Q: What are we starting from, and how does the binder sit on its target?
The target, an SRPBCC family protein or possibly one domain of it: MRDFRRGIASIGASGPCPPEKAWERYADPQLWSTWSPQIRRVETNTERLRVGTTGTVHGPVGVRVDFEVTAFDEETMRWAWSVRCGPIRMDLWHGINSRPTEQGCSTWLKARGAWPILAAYLPIARIALHRLVH
The starting design, a minibinder of 63 residues: MTVYIYYDEDGNIVMEIQAGGKPFVITIELDEDDDEEEVEEVVKEILFPFIFFFLLLELEEEQ

A: The prediction cannot place this design on the target with any certainty. All structures and effects here are computed, and none has been confirmed by experiment. Each variant is compared with the reference, meaning the best design so far, which at first is the starting design.

Q: Is I28L, in the binder's third strand, an improvement over the reference for binding the target?

A: Yes, a predicted improvement, and it is carried forward. With Ile28 the binder has no dependable placement, whereas Leu28 rests against the target's Ala9, in a strand, and Trp115, in a helix. Leucine is the same size as isoleucine but branches farther from the backbone, which may fit better between these two nonpolar groups.

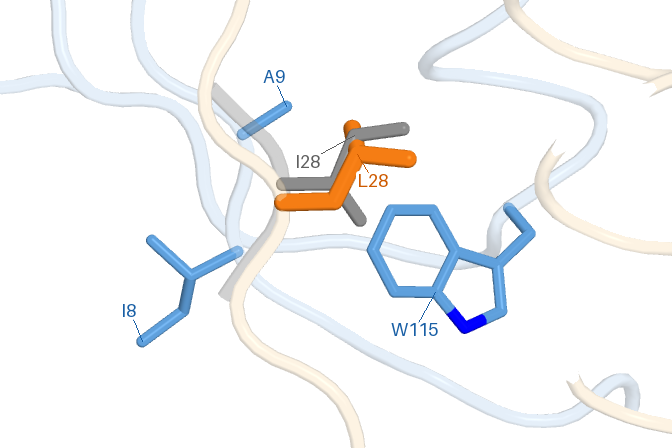
I28L is shown with the target's Ile8, Ala9 and Trp115, with the old side chain gray, the new one orange and target residues blue. These views use one predicted model apiece and draw its polar contacts as dashes; only those that persist from model to model count as bonds in the text.

Q: How should F50L, in the binder's first helix, be ranked against the reference?

A: Far below it in predicted binding. Phe50 lies against Leu122, Pro123 and Arg126 on the target's helical surface, and with Leu50 the binder's position becomes uncertain. Leucine is still hydrophobic, so the broad aromatic ring is probably what this patch needs. Phe50 stays.

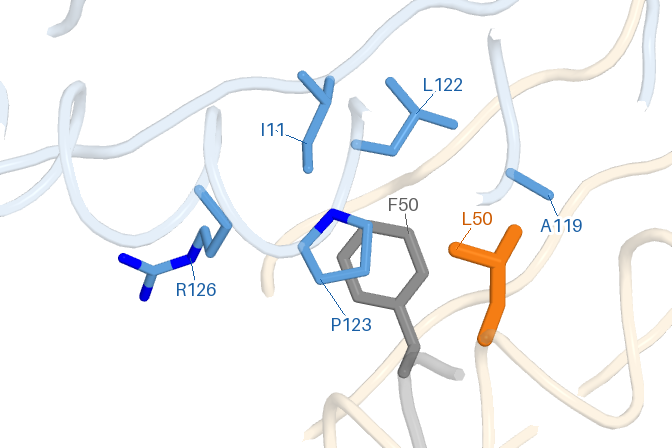
F50L is shown with the target's Ile11, Ala119, Leu122, Pro123 and Arg126.

Q: What's the likely effect of E29G, in the third strand?

A: Likely a large loss in binding. Glu29 pairs its backbone with that of the target's Ile8, leans on that residue and forms a salt bridge with the target's Lys110. With Gly29, no reliable arrangement emerges. Glycine removes the side chain and frees the backbone, which may loosen the strand pairing.

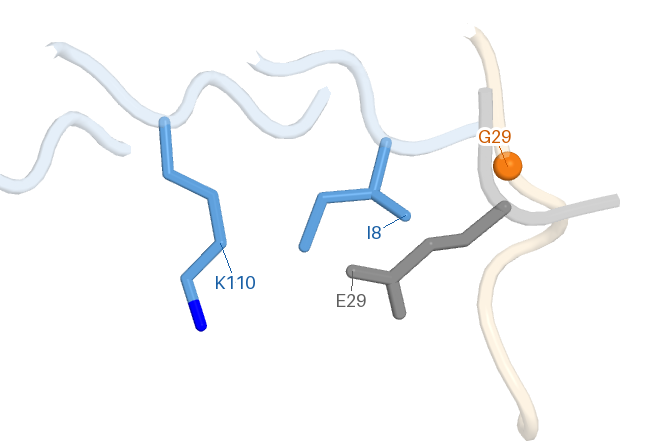
E29G is shown with the target's Ile8 and Lys110.

Q: Does E29D improve on the reference?

A: No, it's a predicted step backward, though a smaller one than glycine, and the binder's placement is again doubtful. Aspartate keeps the negative charge but is a carbon shorter. It may reach the target's Lys110 and cover Ile8 less well, and it is generally less suited to strands.

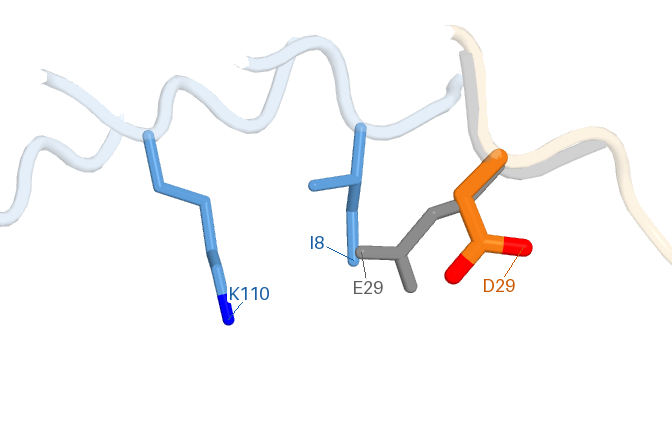
E29D is shown with the target's Ile8 and Lys110.

Q: And where does E29L rank?

A: Below the reference in predicted binding, also without a settled position on the target. Leucine could cover the target's Ile8 but has no charge to offer Lys110. Together, these variants suggest that position 29 benefits from both the length and the charge of glutamate, so Glu29 is kept.

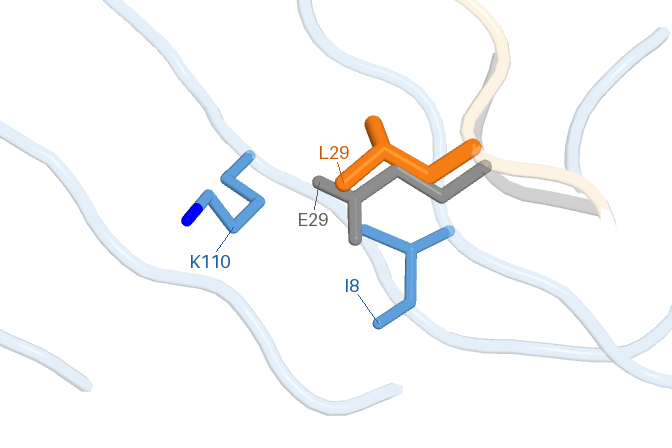
E29L is shown with the target's Ile8 and Lys110.

Q: What should we expect from P49N, in the first helix?

A: Likely a gain in binding, and it joins I28L in the reference. Pro49 only grazes the target's Ala119 and Pro123. Asn49 sits against Ala119 and hydrogen-bonds to its backbone. The binder's Ile46 also shifts away from the target's Trp115 and Leu118 toward Leu122. The gain could come from the new bond, from relieving the helix of a proline, or from both.

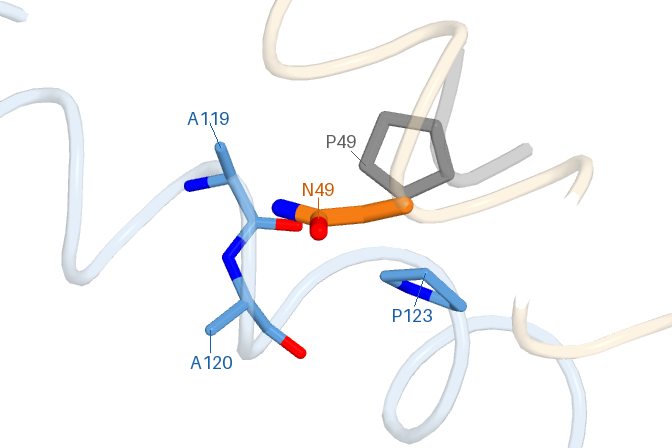
P49N is shown with the target's Ala119, Ala120 and Pro123.

Q: Is L28Y, in the third strand, an improvement?

A: No, it's predicted to be a large step backward. Leu28 fits against the target's Ala9 and Trp115, while Tyr28 leaves the complex poorly defined. A rigid ring with a polar tip is probably too bulky here. Since isoleucine also fares worse than leucine, the site seems selective for shape.

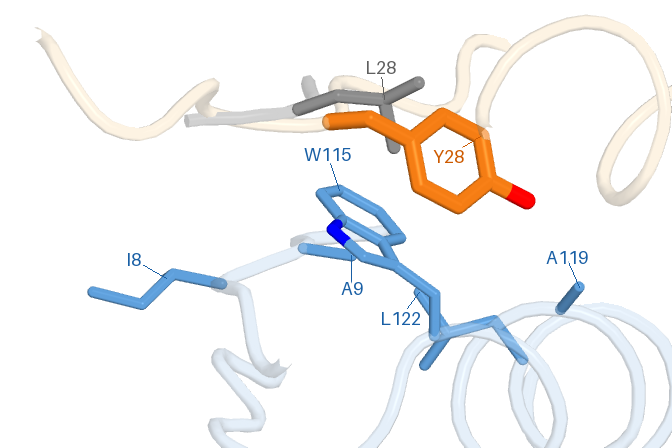
L28Y is shown with the target's Ile8, Ala9, Trp115, Ala119 and Leu122.

Q: How does T27I, next door in the strand, rank?

A: Level with the reference in the prediction, so Thr27 remains. Both residues hydrogen-bond to the target's Ser10, backbone to backbone. That bond does not involve the side chain, and both residues branch close to the backbone, which suits a strand.

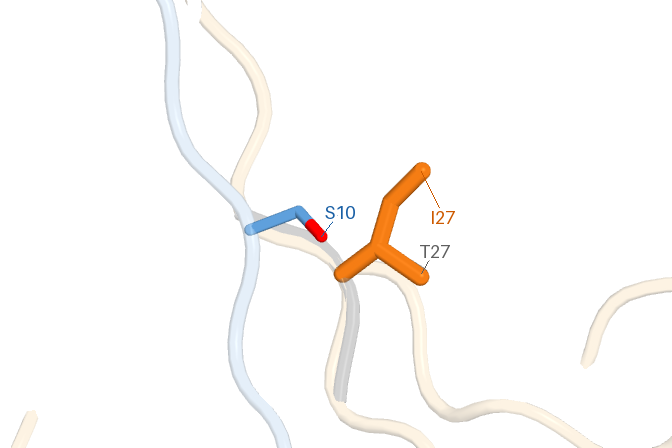
T27I is shown with the target's Ser10.

Q: What's the likely effect of E38Q, in the first helix?

A: Likely no real change in binding, and it is not adopted. Glu38 only brushes Arg5, in a target loop, while Gln38 lies against it and forms a hydrogen bond. Closer contact may simply offset the lost attraction between opposite charges.

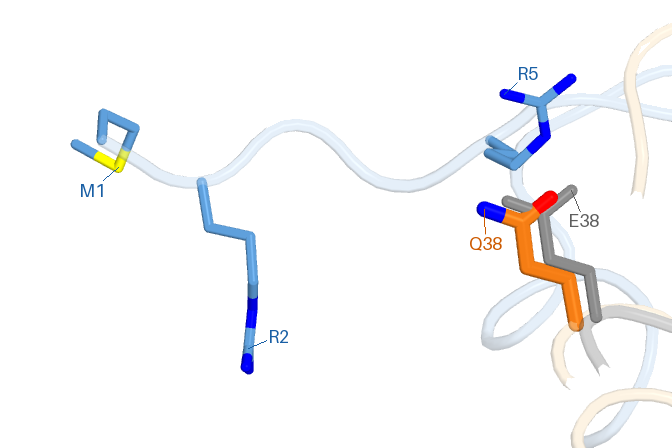
E38Q is shown with the target's Met1, Arg2 and Arg5.

Q: Does E45V, farther along that helix, improve binding?

A: No, the prediction makes it a step backward. Glu45 and Val45 both touch the target's Ala119, so the contacts don't explain the loss. One possibility is that valine supports a helix less well than glutamate does. Glu45 is retained.

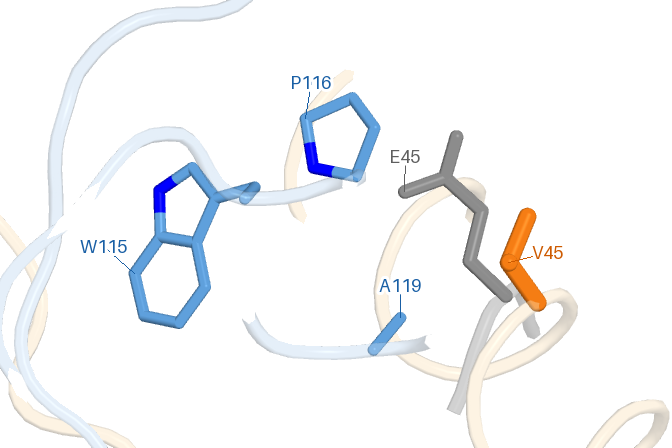
E45V is shown with the target's Trp115, Pro116 and Ala119.

Q: Where does F24M, in the third strand, rank?

A: Level with the reference in predicted binding, so Phe24 stays. Phe24 reaches both Ile11 and Arg126 of the target, whereas Met24 keeps only Arg126. A flexible nonpolar side chain is apparently enough here, even without the Ile11 contact.

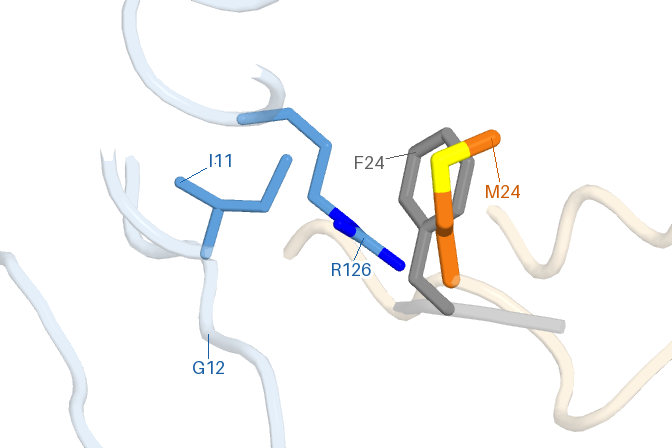
F24M is shown with the target's Ile11, Gly12 and Arg126.

Q: What is E38L, in the first helix, likely to do?

A: Likely nothing much to binding, and it is set aside. Leu38 settles against the target's Arg5, which Glu38 hardly reaches. With charged, polar and nonpolar residues all ranking alike, this position appears permissive.

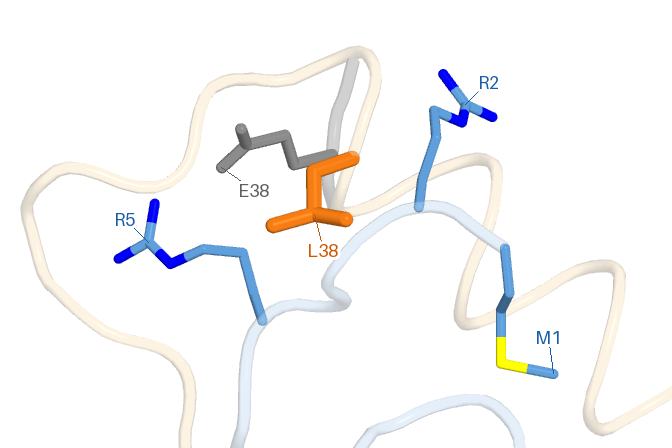
E38L is shown with the target's Met1, Arg2 and Arg5.

Q: Is L30F, in the loop after the third strand, an improvement?

A: Yes, a predicted improvement, and the reference becomes I28L/L30F/P49N. Leu30 and Phe30 both rest on the target's Trp115. The partner is unchanged, but an aromatic ring may cover tryptophan's flat surface more fully than leucine can.

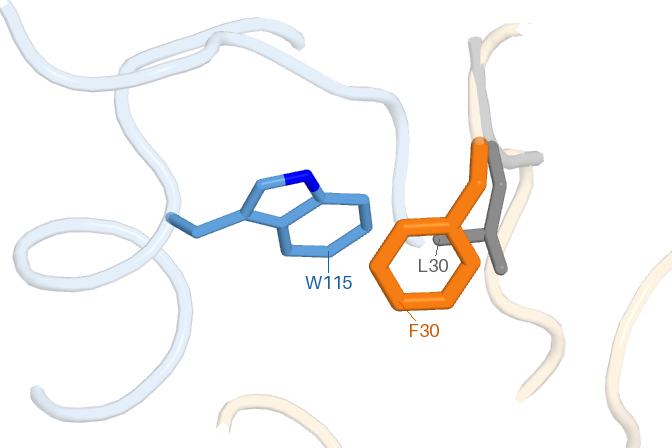
L30F is shown with the target's Trp115.

Q: How should I26V, in the third strand, be ranked?

A: Above the reference in predicted binding, so it is carried forward too. Ile26 and Val26 each contact the target's Ile11, and the contacts alone give no reason for the gain. Valine keeps the branching that suits a strand with one less carbon, which might ease a tight fit.

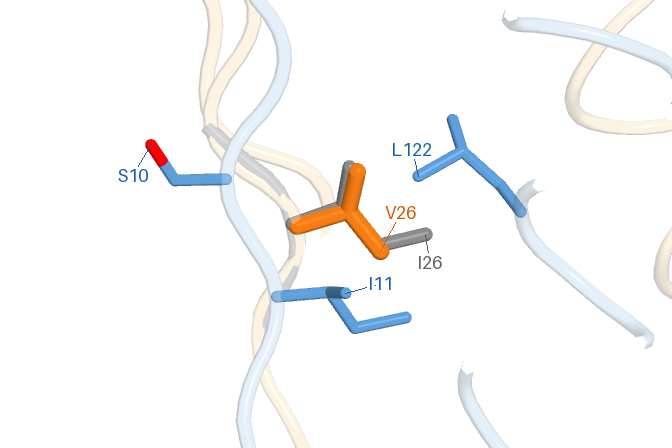
I26V is shown with the target's Ser10, Ile11 and Leu122.

Q: What's the likely effect of K22E, in the loop before that strand?

A: Likely no real change in binding, and Lys22 stays. Lys22 has no lasting contact with the target, and Glu22 only skims its Ser14 and Arg126. The position is probably too peripheral for a charge reversal to matter.

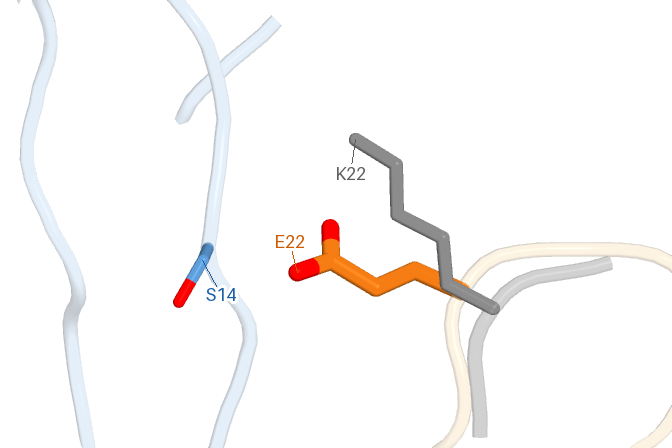
K22E is shown with the target's Ser14.

Q: Does F24Y, in the third strand, improve on the reference?

A: No, it's a predicted step backward. Tyr24 keeps the contact that Phe24 makes with the target's Arg126 but loses Ile11. Methionine gives up that same contact without a penalty, so this alone cannot be the explanation. The added hydroxyl on a rigid ring may be hard to accommodate.

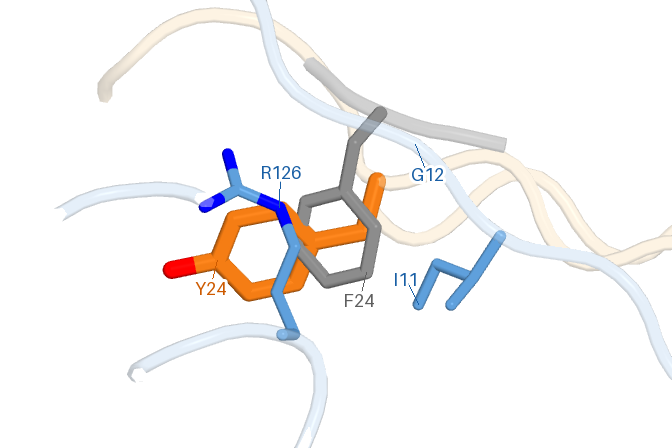
F24Y is shown with the target's Ile11, Gly12 and Arg126.

Q: How does V42T, in the first helix, rank?

A: Level with the reference in the prediction, so Val42 remains. Thr42 touches the target's Trp115 as Val42 does, although the binder's Leu28 loses contact with the target's Ala9. Threonine has nearly the shape of valine, which may matter more here than its polarity.

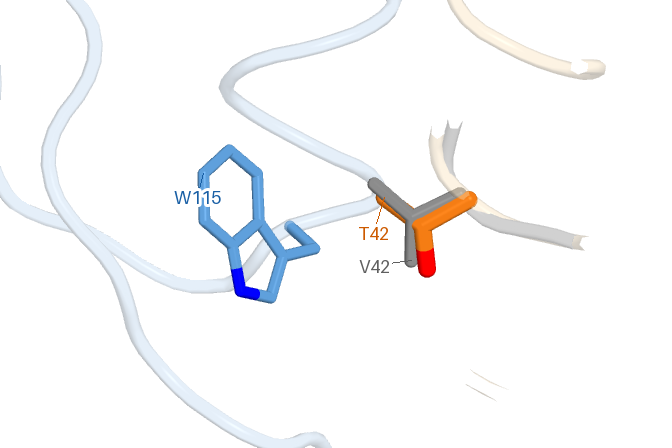
V42T is shown with the target's Trp115.

Q: What's the likely effect of F30L, which restores the original loop residue?

A: Likely a loss in binding, so Phe30 is kept. Leu30 still meets the target's Trp115. Elsewhere, the binder's Asn49 trades its hydrogen bond to Ala119 for simple contact, its Glu45 reaches the target's Pro116, and its Glu29 regains the salt bridge to Lys110, which the reference now lacks. These additions evidently do not compensate, and the result supports a ring at position 30 with Val26 present as well.

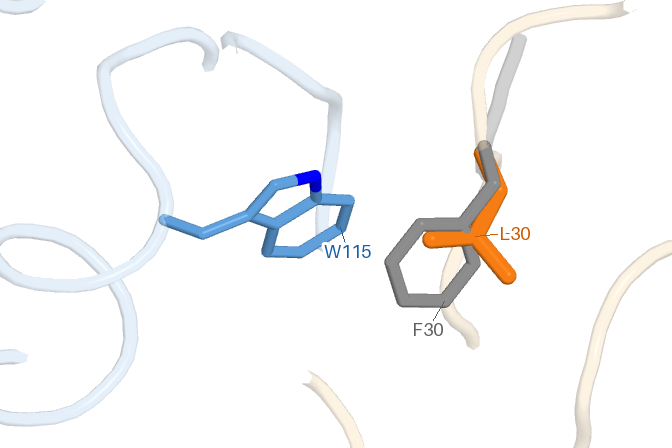
F30L is shown with the target's Trp115.

Q: Is D31E, in the same loop, an improvement?

A: No, it's predicted to be on par, and Asp31 stays. Asp31 makes no steady contact, and the longer Glu31 just brushes the target's Arg5 and Arg6, probably too lightly to help. Meanwhile the binder's Glu29 recovers its salt bridge with Lys110, and its Phe53 loses touch with the target's Ile124.

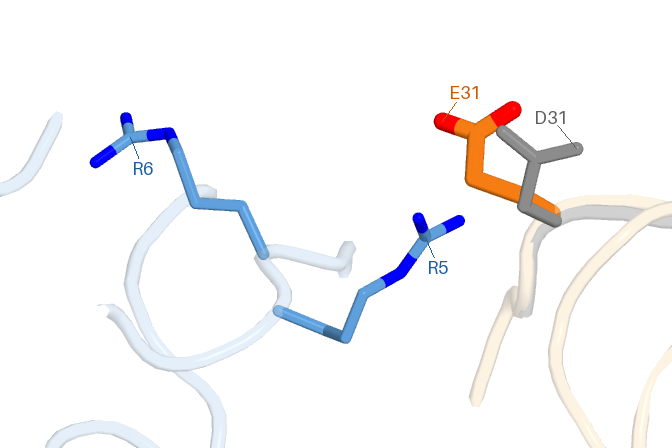
D31E is shown with the target's Arg5 and Arg6.

Q: Which design comes out best overall?

A: The one carrying I26V/I28L/L30F/P49N. It ranks far above the start in predicted binding, and its interface is modelled with confidence.
Its sequence is: MTVYIYYDEDGNIVMEIQAGGKPFVVTLEFDEDDDEEEVEEVVKEILFNFIFFFLLLELEEEQ

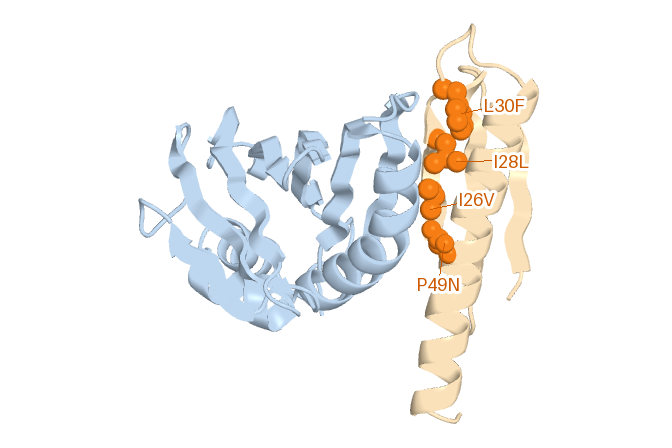
The whole final complex is shown with the target pale blue, the binder pale orange and the side chains that differ from the start as orange spheres.

Q: What does this target want from a binder?

A: The predictions favor a strand that pairs with the target's strand, beside a helix that covers its nonpolar helical surface. Binder positions 27 and 29 supply the backbone bonds to the target's Ser10 and Ile8. Threonine or isoleucine serves at 27, while 29 prefers glutamate, even though its salt bridge to Lys110 is absent from the final model.

Around that pairing, side-chain shape appears to matter. The favored residues are phenylalanine or methionine at 24 against the target's Arg126, valine at 26 against Ile11, leucine at 28 against Ala9 and Trp115, and phenylalanine at 30 on Trp115.

In the binder's helix, the predictions favor glutamate at 45 and asparagine at 49, both beside the target's Ala119, and phenylalanine at 50 against Ile11, Leu122 and Pro123. Valine or threonine at 42 meets Trp115. The binder's Ile46, Phe53 and Leu57 extend the nonpolar cover as far as the target's Ile127, though no variant tests them.

The binder's Asp34 and Glu38 form salt bridges with the target's Arg5 in the final model, yet the edits tried at 38, like those at 22 and 31, make little predicted difference. The predictions argue most strongly against tyrosine at 28, glycine at 29 and leucine at 50. They also disfavor tyrosine at 24, isoleucine at 26 or 28, aspartate or leucine at 29, leucine at 30, valine at 45 and proline at 49.